User: The surface I'm asking about is on the DUF4952 domain-containing protein from Caballeronia: a stretch rich in positive charge, next to strands that offer nonpolar, polar and acidic side chains. An antibody's heavy-chain and light-chain variable domains cover it.
Target sequence: MCGDFLKAEGLQRADVKFVACKPGEFGGIDKLSAEYRVQGKDVTSVENWLVKLAHVRRLKRACCIWETSRGNFKGRDGSEYEVSMAAETTVSSRRDLPKVPFFHLTVTHYLRSP
Starting antibody, heavy-chain then light-chain: VH: QVQLVQSGAEVKKPGSSVKVSCKASGGSVRRNAFSWVRQAPGQGLEWMGWIVLIYGATNYAQKFQGRVIITADESSNTAYMELNSLKSEDTAVYYCAKLPSEENLFGIIRFLSGFDIWGQGTMVTVSS VL: DIVLTQTPLSLPVSLGDQASISCRSSQSLEDEDGDIELHWYLQKPGQSPKLLIYKVSNRFSGVPDRFSGSGSGTDFTLKISRVEAEDLGVYFCSQSNQDFDTTFGAGTKLELK

In silico complex, binder last:
Amino acid sequence: MCGDFLKAEGLQRADVKFVACKPGEFGGIDKLSAEYRVQGKDVTSVENWLVKLAHVRRLKRACCIWETSRGNFKGRDGSEYEVSMAAETTVSSRRDLPKVPFFHLTVTHYLRSP
Amino acid sequence: QVQLVQSGAEVKKPGSSVKVSCKASGGSVRRNAFSWVRQAPGQGLEWMGWIVLIYGATNYAQKFQGRVIITADESSNTAYMELNSLKSEDTAVYYCAKLPSEENLFGIIRFLSGFDIWGQGTMVTVSS
Amino acid sequence: DIVLTQTPLSLPVSLGDQASISCRSSQSLEDEDGDIELHWYLQKPGQSPKLLIYKVSNRFSGVPDRFSGSGSGTDFTLKISRVEAEDLGVYFCSQSNQDFDTTFGAGTKLELK
């Protein structure tokens, strides 16, 4: 069921704010994506948490964006989740990432096909 | 599929400028990233710079700083490279080339290094 | 500034030979995650370059499996297991940094003996 997957898994954080949940690229029950926002001031704390939770590689700059790798974690019932965090920004130094207004964080729930 | 078609060959005198066009089809110039690469006769490849219109960003190779201007026009779906103060050593084939891209569920477009699609090239000859 | 040195500059072959082309970087191309933005292109006579291998070892779409790339740190290799006539031309390696500043090797001409 599409919704706040972090809340459902007991992983909710005050600094990771739920925005919406929608079907994945296939438009079906196979994949559901929950979108969250993280303020720039909180980004380092959330990044450290994602490294520990899902083994993401830390935010890395490529031209015009900063993004983590995609990481994975399992839910209570064996549900499979993928997580990543990214922002579009001209900020060129990790030191200045807190100045970015917000980062996007996506949790994707992979469902087994019926 | 994106295709890149460049403007025709040009003959220029030293001290003048050239502006080469690169028209994209099968994709938007706004949502793509484009590099310019040149090749002097019998020589290797030399990167000149790139533009990413959606992020308002350009970057130029140090050798061409102050002489090259890379622009793009969304309405005509065309990228441009202008090289000023031409010298005989600027005689080369000039290529536009596209960087690969991916779009995530946020609508963020991530560009990858490397050049997957190239224009046919534009010969620019600088002679007195 | 990163310099890519290709060897040999000319590689004469017979059809069906194995071929090996080297690209050496003046400094390590590995980023903090171990990712390497080193790519290989083939330019056939009178044509634009075409991407063959991206990120050291990944074949681009439509590239035959007789092409393989390998390497790490400063030393990279493109191999062709059995050279065909369509493989003749000039091979370039390239590298890019996080700002996508790009440099190319001088090229290796693969030609018939």
What holds the two together at the outset?

Reply: Everything here, from the structures to any effect on binding, is computed; nothing was measured. Residues are numbered sequentially along each chain. In the starting model, light-chain CDR1 acids D31, D33 and D35 pair with target K60, D35 also with target R57, and CDR3 D99 pairs with target R61. Heavy-chain CDR3 lays F106 and I108 against the strands, while R110 pairs with target E67. In CDR2, W50 covers target C63 and Y55 hydrogen-bonds to target E88.

User: Could heavy-chain R110M with light-chain D33Y give the binder a tighter hold on the target?

Reply: No, a looser hold is predicted, so the incumbent stays. M110 still touches target I65 and E67 but loses the salt bridge to E67. Y33 gives up its salt bridge to K60, though its side chain gains hydrogen bonds to the backbone of target R58, L59 and K60. Losing two charge pairs may outweigh those gains.

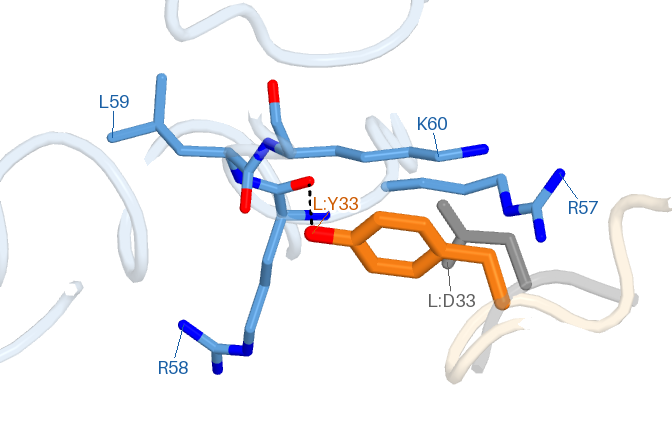
Light-chain D33Y, old side chain gray and new one orange, with target R57, R58, L59 and K60 in blue. Throughout, dashed lines are the polar contacts of just the one model drawn; the text counts only contacts that most of the models share.

User: What's the binding verdict on heavy-chain Y55R in CDR2 with I108F in CDR3?

Reply: Favorable: stronger binding is predicted, and both substitutions carry forward. R55 loses Y55's contacts with target C64, I65 and E88. F108 keeps I108's contacts with I65, E88 and H104 and adds A86 and A87. The pose also shifts: N104 now hydrogen-bonds to target E67, L105 meets R70, and F106 reaches M85. The larger aromatic F108 probably suits the strands, but the shift prevents assigning credit.

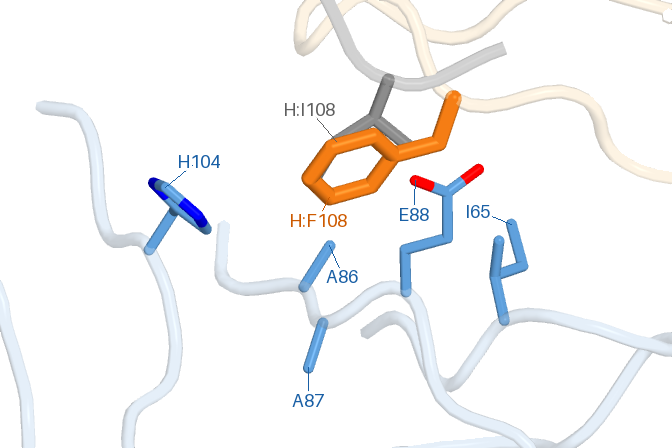
Heavy-chain I108F beside target I65, A86, A87, E88 and H104.

User: Is heavy-chain F108Y with light-chain D33Y bad news for binding?

Reply: Yes, very bad news by prediction; the incumbent stays. Y108 keeps every contact F108 had and adds a hydrogen bond to target H104. Y33 again loses the salt bridge to K60, while gaining contacts along target R57 to K60. The lost negative charge may matter, but the contacts don't explain so large a drop.

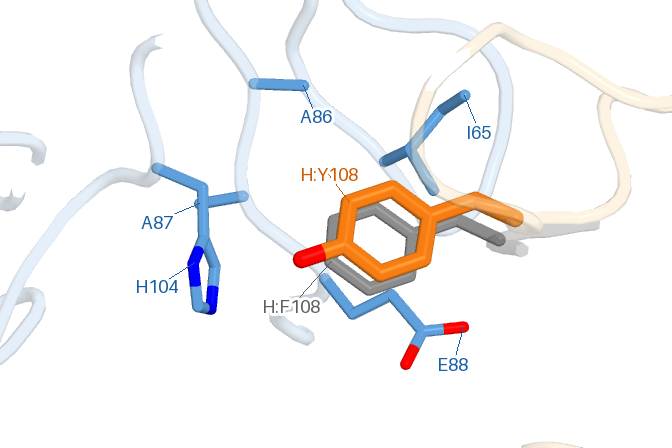
Heavy-chain F108Y beside target I65, A86, A87, E88 and H104.

User: Could heavy-chain L105V and F106W, neighbors in CDR3, tighten the hold?

Reply: No, the predicted hold is far looser, and neither is kept. V105 almost loses contact with target R70, perhaps because it is shorter than L105. W106 keeps most of F106's strand contacts, drops target L105 and gains a hydrogen bond to target T106. That leaves the size of the loss largely unexplained.

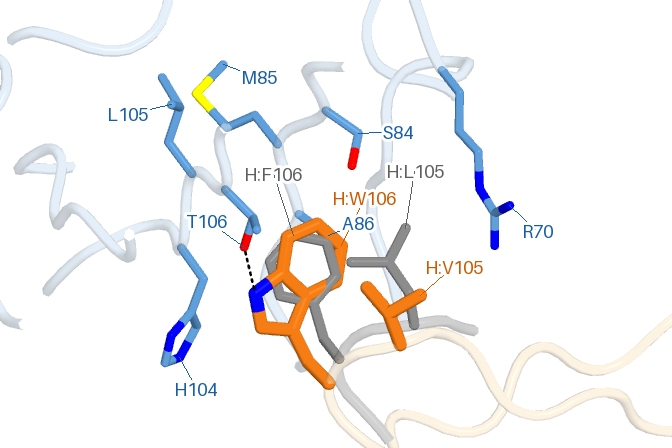
Heavy-chain L105V and F106W beside target R70, S84, M85, A86, H104, L105 and T106.

User: What's the verdict on heavy-chain F106L with light-chain D99V, both in CDR3 loops?

Reply: Unfavorable: much weaker binding is predicted, and the incumbent stands. F106 lies across target S84, M85, A86, H104, L105 and T106; L106 keeps only H104. V99 cannot replace D99's salt bridge to target R61, and heavy-chain N104 loses its hydrogen bond to E67. A smaller, non-aromatic side chain and a missing charge are both plausible causes.

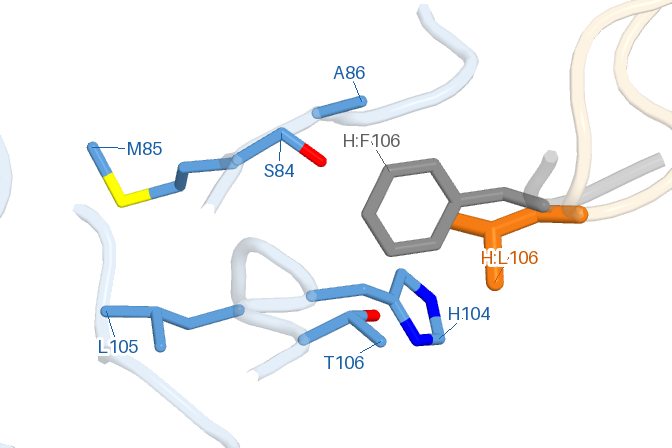
Heavy-chain F106L beside target S84, M85, A86, H104, L105 and T106.

User: Is the same heavy-chain F106L bad news when light-chain D99F accompanies it?

Reply: Yes, it is predicted to be very bad news, so nothing changes in the incumbent. L106 again keeps only target H104, and F99 has no steady contact where D99 paired with R61. Heavy-chain W50 gains target C64, but light-chain D33 no longer packs against R57. An aromatic ring at light-chain 99 offers no charge for R61, a likely part of the problem.

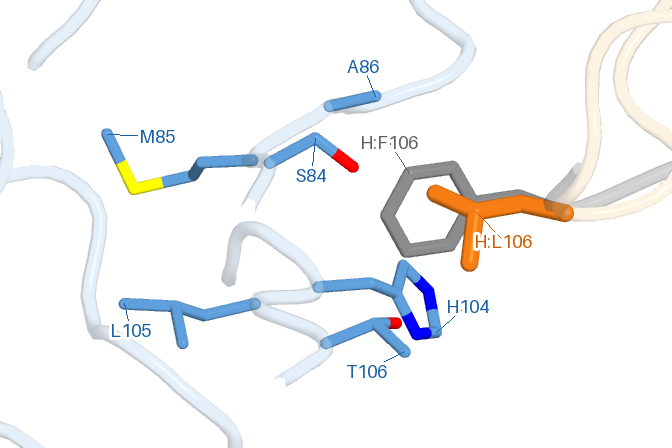
Heavy-chain F106L, in the model with light-chain D99F, beside target S84, M85, A86, H104, L105 and T106.

User: Could heavy-chain L105I with F106L give a tighter hold?

Reply: No, a looser one is predicted, and the incumbent remains. I105 leaves target R70 for only slight contacts elsewhere. L106 holds on to target A86, H104 and T106 but loses S84, M85 and L105. The smaller side chain at 106 probably covers less of the strands, though the change at 105 could contribute.

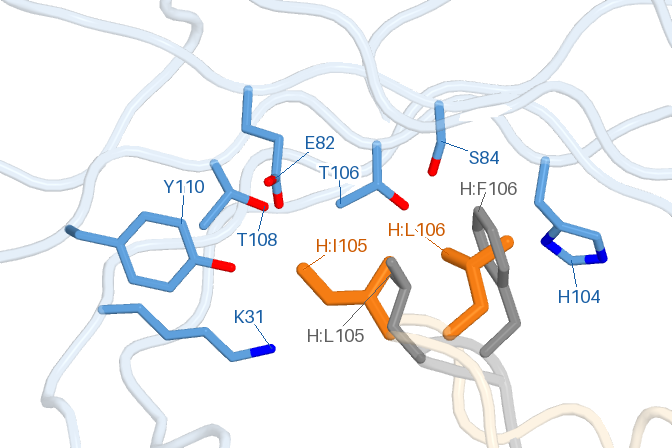
Heavy-chain L105I and F106L beside target K31, E82, S84, H104, T106, T108 and Y110.

User: What's the verdict on heavy-chain F111L in CDR3 with light-chain D31N in CDR1?

Reply: Unfavorable: weaker binding is predicted, and both are dropped. L111 packs against target C63 but loses the backbone-to-backbone hydrogen bond F111 made there. N31 is similar in size to D31 but neutral, so the salt bridge to K60 goes. That lost charge is a plausible cause, not an isolated one.

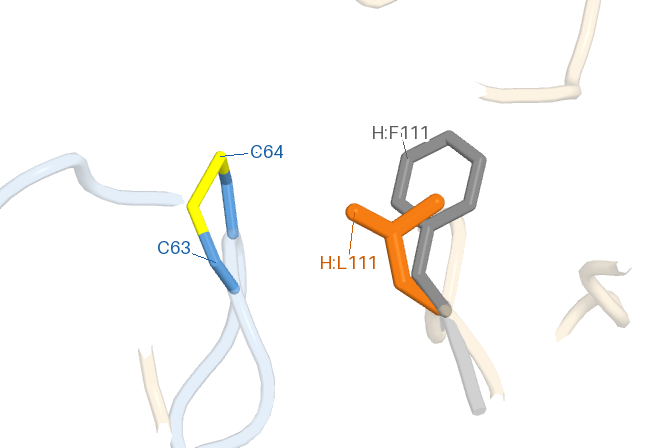
Heavy-chain F111L beside target C63 and C64.

User: Is heavy-chain F108L with I109V bad news for the binder?

Reply: Yes, the prediction is very bad news; the incumbent holds. L108 keeps target I65, A86, A87 and E88 but loses H104. V109 gains a backbone hydrogen bond to E88, and W50 gains C64. Losing the aromatic ring beside H104 may hurt, yet the contacts account for the size of the drop only in part.

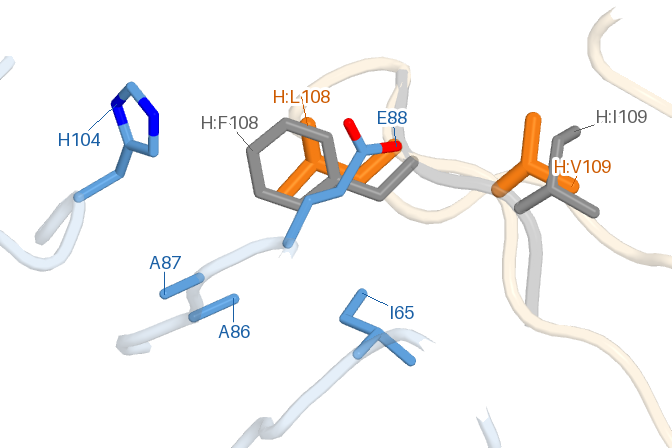
Heavy-chain F108L and I109V beside target I65, A86, A87, E88 and H104.

User: Could heavy-chain R110L with F111Y, still in CDR3, hold the target more tightly?

Reply: No, a far looser hold is predicted, and neither enters the incumbent. L110 loses R110's salt bridge to target E67 and most of its packing on A62 and I65. Y111 loses the backbone pairing with C63, although light-chain Q98 forms one there instead. An uncharged side chain facing E67 is a likely weakness.

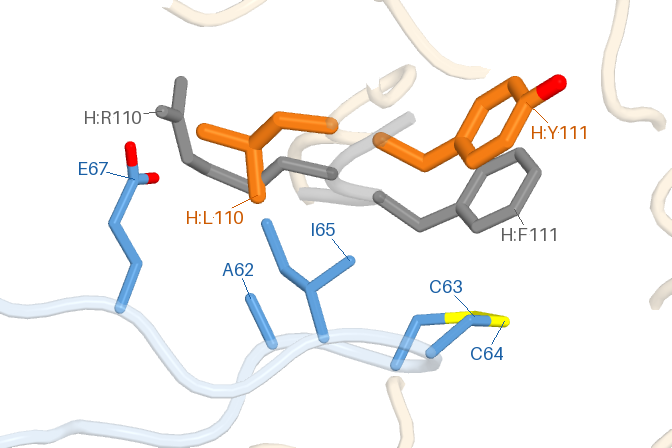
Heavy-chain R110L and F111Y beside target A62, C63, C64, I65 and E67.

User: What's the verdict on heavy-chain G56D in CDR2 with light-chain Q98P in CDR3?

Reply: Unfavorable: weaker binding is predicted, and the incumbent stays. D56, like G56, makes no steady contact. P98 packs on target R61, but its neighbors suffer: D99 loses its salt bridge to R61 and F100 its packing on C63. Proline's rigidity may disturb this loop, outweighing small gains elsewhere.

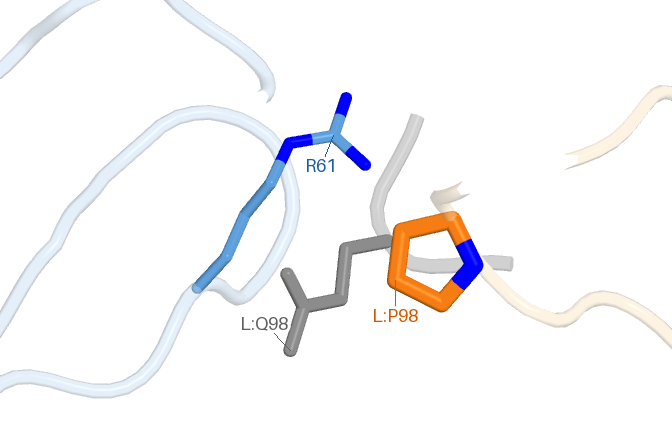
Light-chain Q98P beside target R61, with the old binder laid onto the new pose.

User: Is heavy-chain F108N with light-chain D35W bad news?

Reply: Yes, very bad news is predicted, and the incumbent is unchanged. The model does not place this pair reliably, so its new contacts can't be read. What is at stake is F108's packing on the strands and D35's salt bridge to target K60. Small, polar N108 seems a poor match for the first, and neutral W35 cannot supply the second.

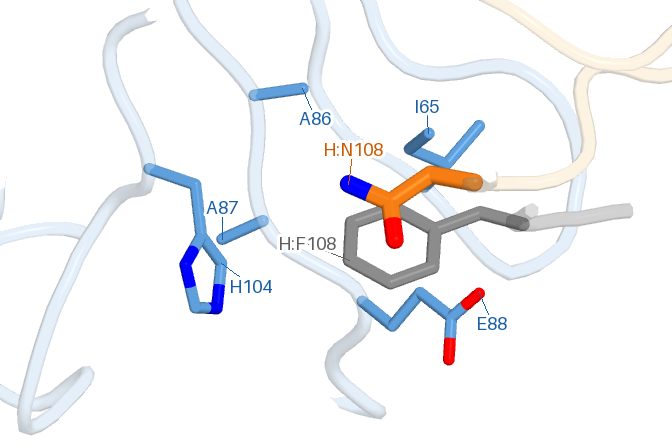
Heavy-chain F108N beside target I65, A86, A87, E88 and H104.

User: Could heavy-chain L105Q with G114Y, both in CDR3, give a tighter hold?

Reply: Yes, a tighter hold is predicted, and both join the incumbent. L105 packs on target R70; Q105 hydrogen-bonds to target S84. Position 114 has no steady target contact before or after. Q105's polar side chain may suit this polar edge, but Y114 could still help indirectly.

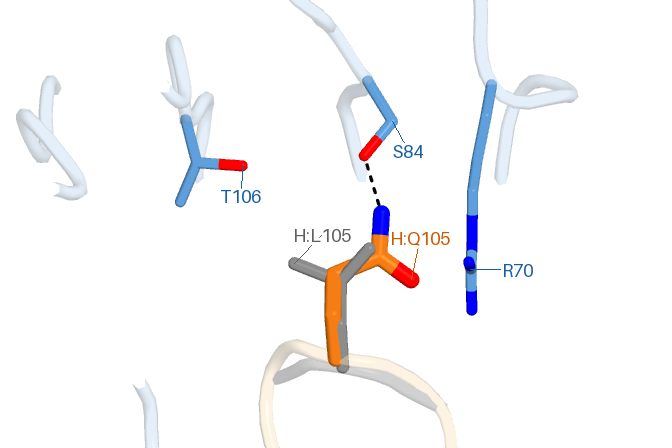
Heavy-chain L105Q beside target R70, S84 and T106.

User: What's the verdict on heavy-chain A57L in CDR2 with light-chain F100L in CDR3?

Reply: Favorable: stronger binding is predicted, and both are kept. A57 has no steady contact, whereas L57 packs on target C64 and T90. L100 stays on C63 as F100 did. Light-chain D33 also packs on K60, and Q98 regains its backbone pairing with C63. The larger nonpolar side chain at 57 probably helps, though the pair isn't separated.

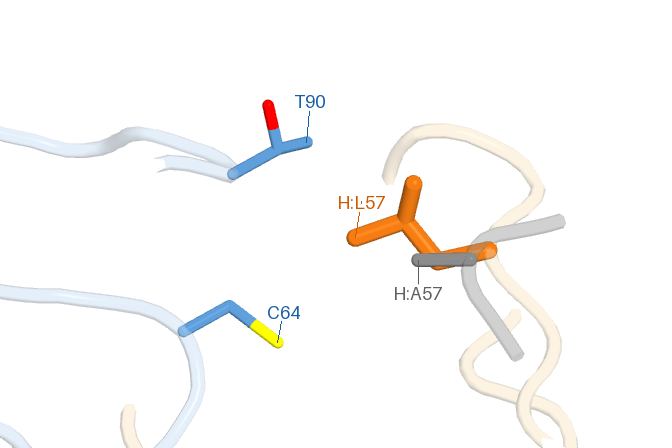
Heavy-chain A57L beside target C64 and T90.

User: Which design comes out best overall, and what does this target want from a binder?

Reply: The incumbent after A57L and F100L is the best, predicted to bind far more strongly than the start. It carries heavy-chain Y55R, A57L, L105Q, I108F and G114Y, plus light-chain F100L.
Final design, heavy-chain then light-chain: VH: QVQLVQSGAEVKKPGSSVKVSCKASGGSVRRNAFSWVRQAPGQGLEWMGWIVLIRGLTNYAQKFQGRVIITADESSNTAYMELNSLKSEDTAVYYCAKLPSEENQFGFIRFLSYFDIWGQGTMVTVSS VL: DIVLTQTPLSLPVSLGDQASISCRSSQSLEDEDGDIELHWYLQKPGQSPKLLIYKVSNRFSGVPDRFSGSGSGTDFTLKISRVEAEDLGVYFCSQSNQDLDTTFGAGTKLELK

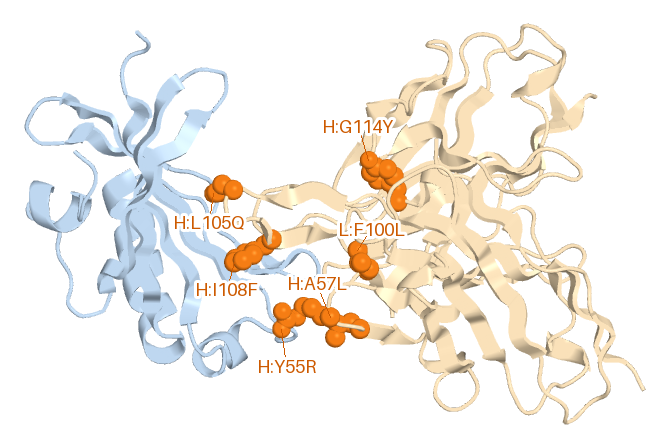
The whole final complex, target pale blue and binder pale orange, with side chains that differ from the start as orange spheres.

User: And the lessons?

Reply: The predictions favor a phenylalanine at heavy-chain 106 and 108, spread over the target strands around A86 and H104. Leucine at 106 loses in all three of its pairings; at 108, I, L, Y and N each belong to a lower-ranked design. Heavy-chain R110 should keep its positive charge for target E67, since M and L both lose that salt bridge. Q105 suits the polar edge near S84, and L57 fills space by C64 and T90.

On the light-chain, keep acids at 31, 33, 35 and 99 facing target K60 and R61. Avoid neutral replacements there, proline at 98, and smaller side chains at heavy-chain 106. Every round pairs two substitutions, so these are leanings about positions, not isolated effects.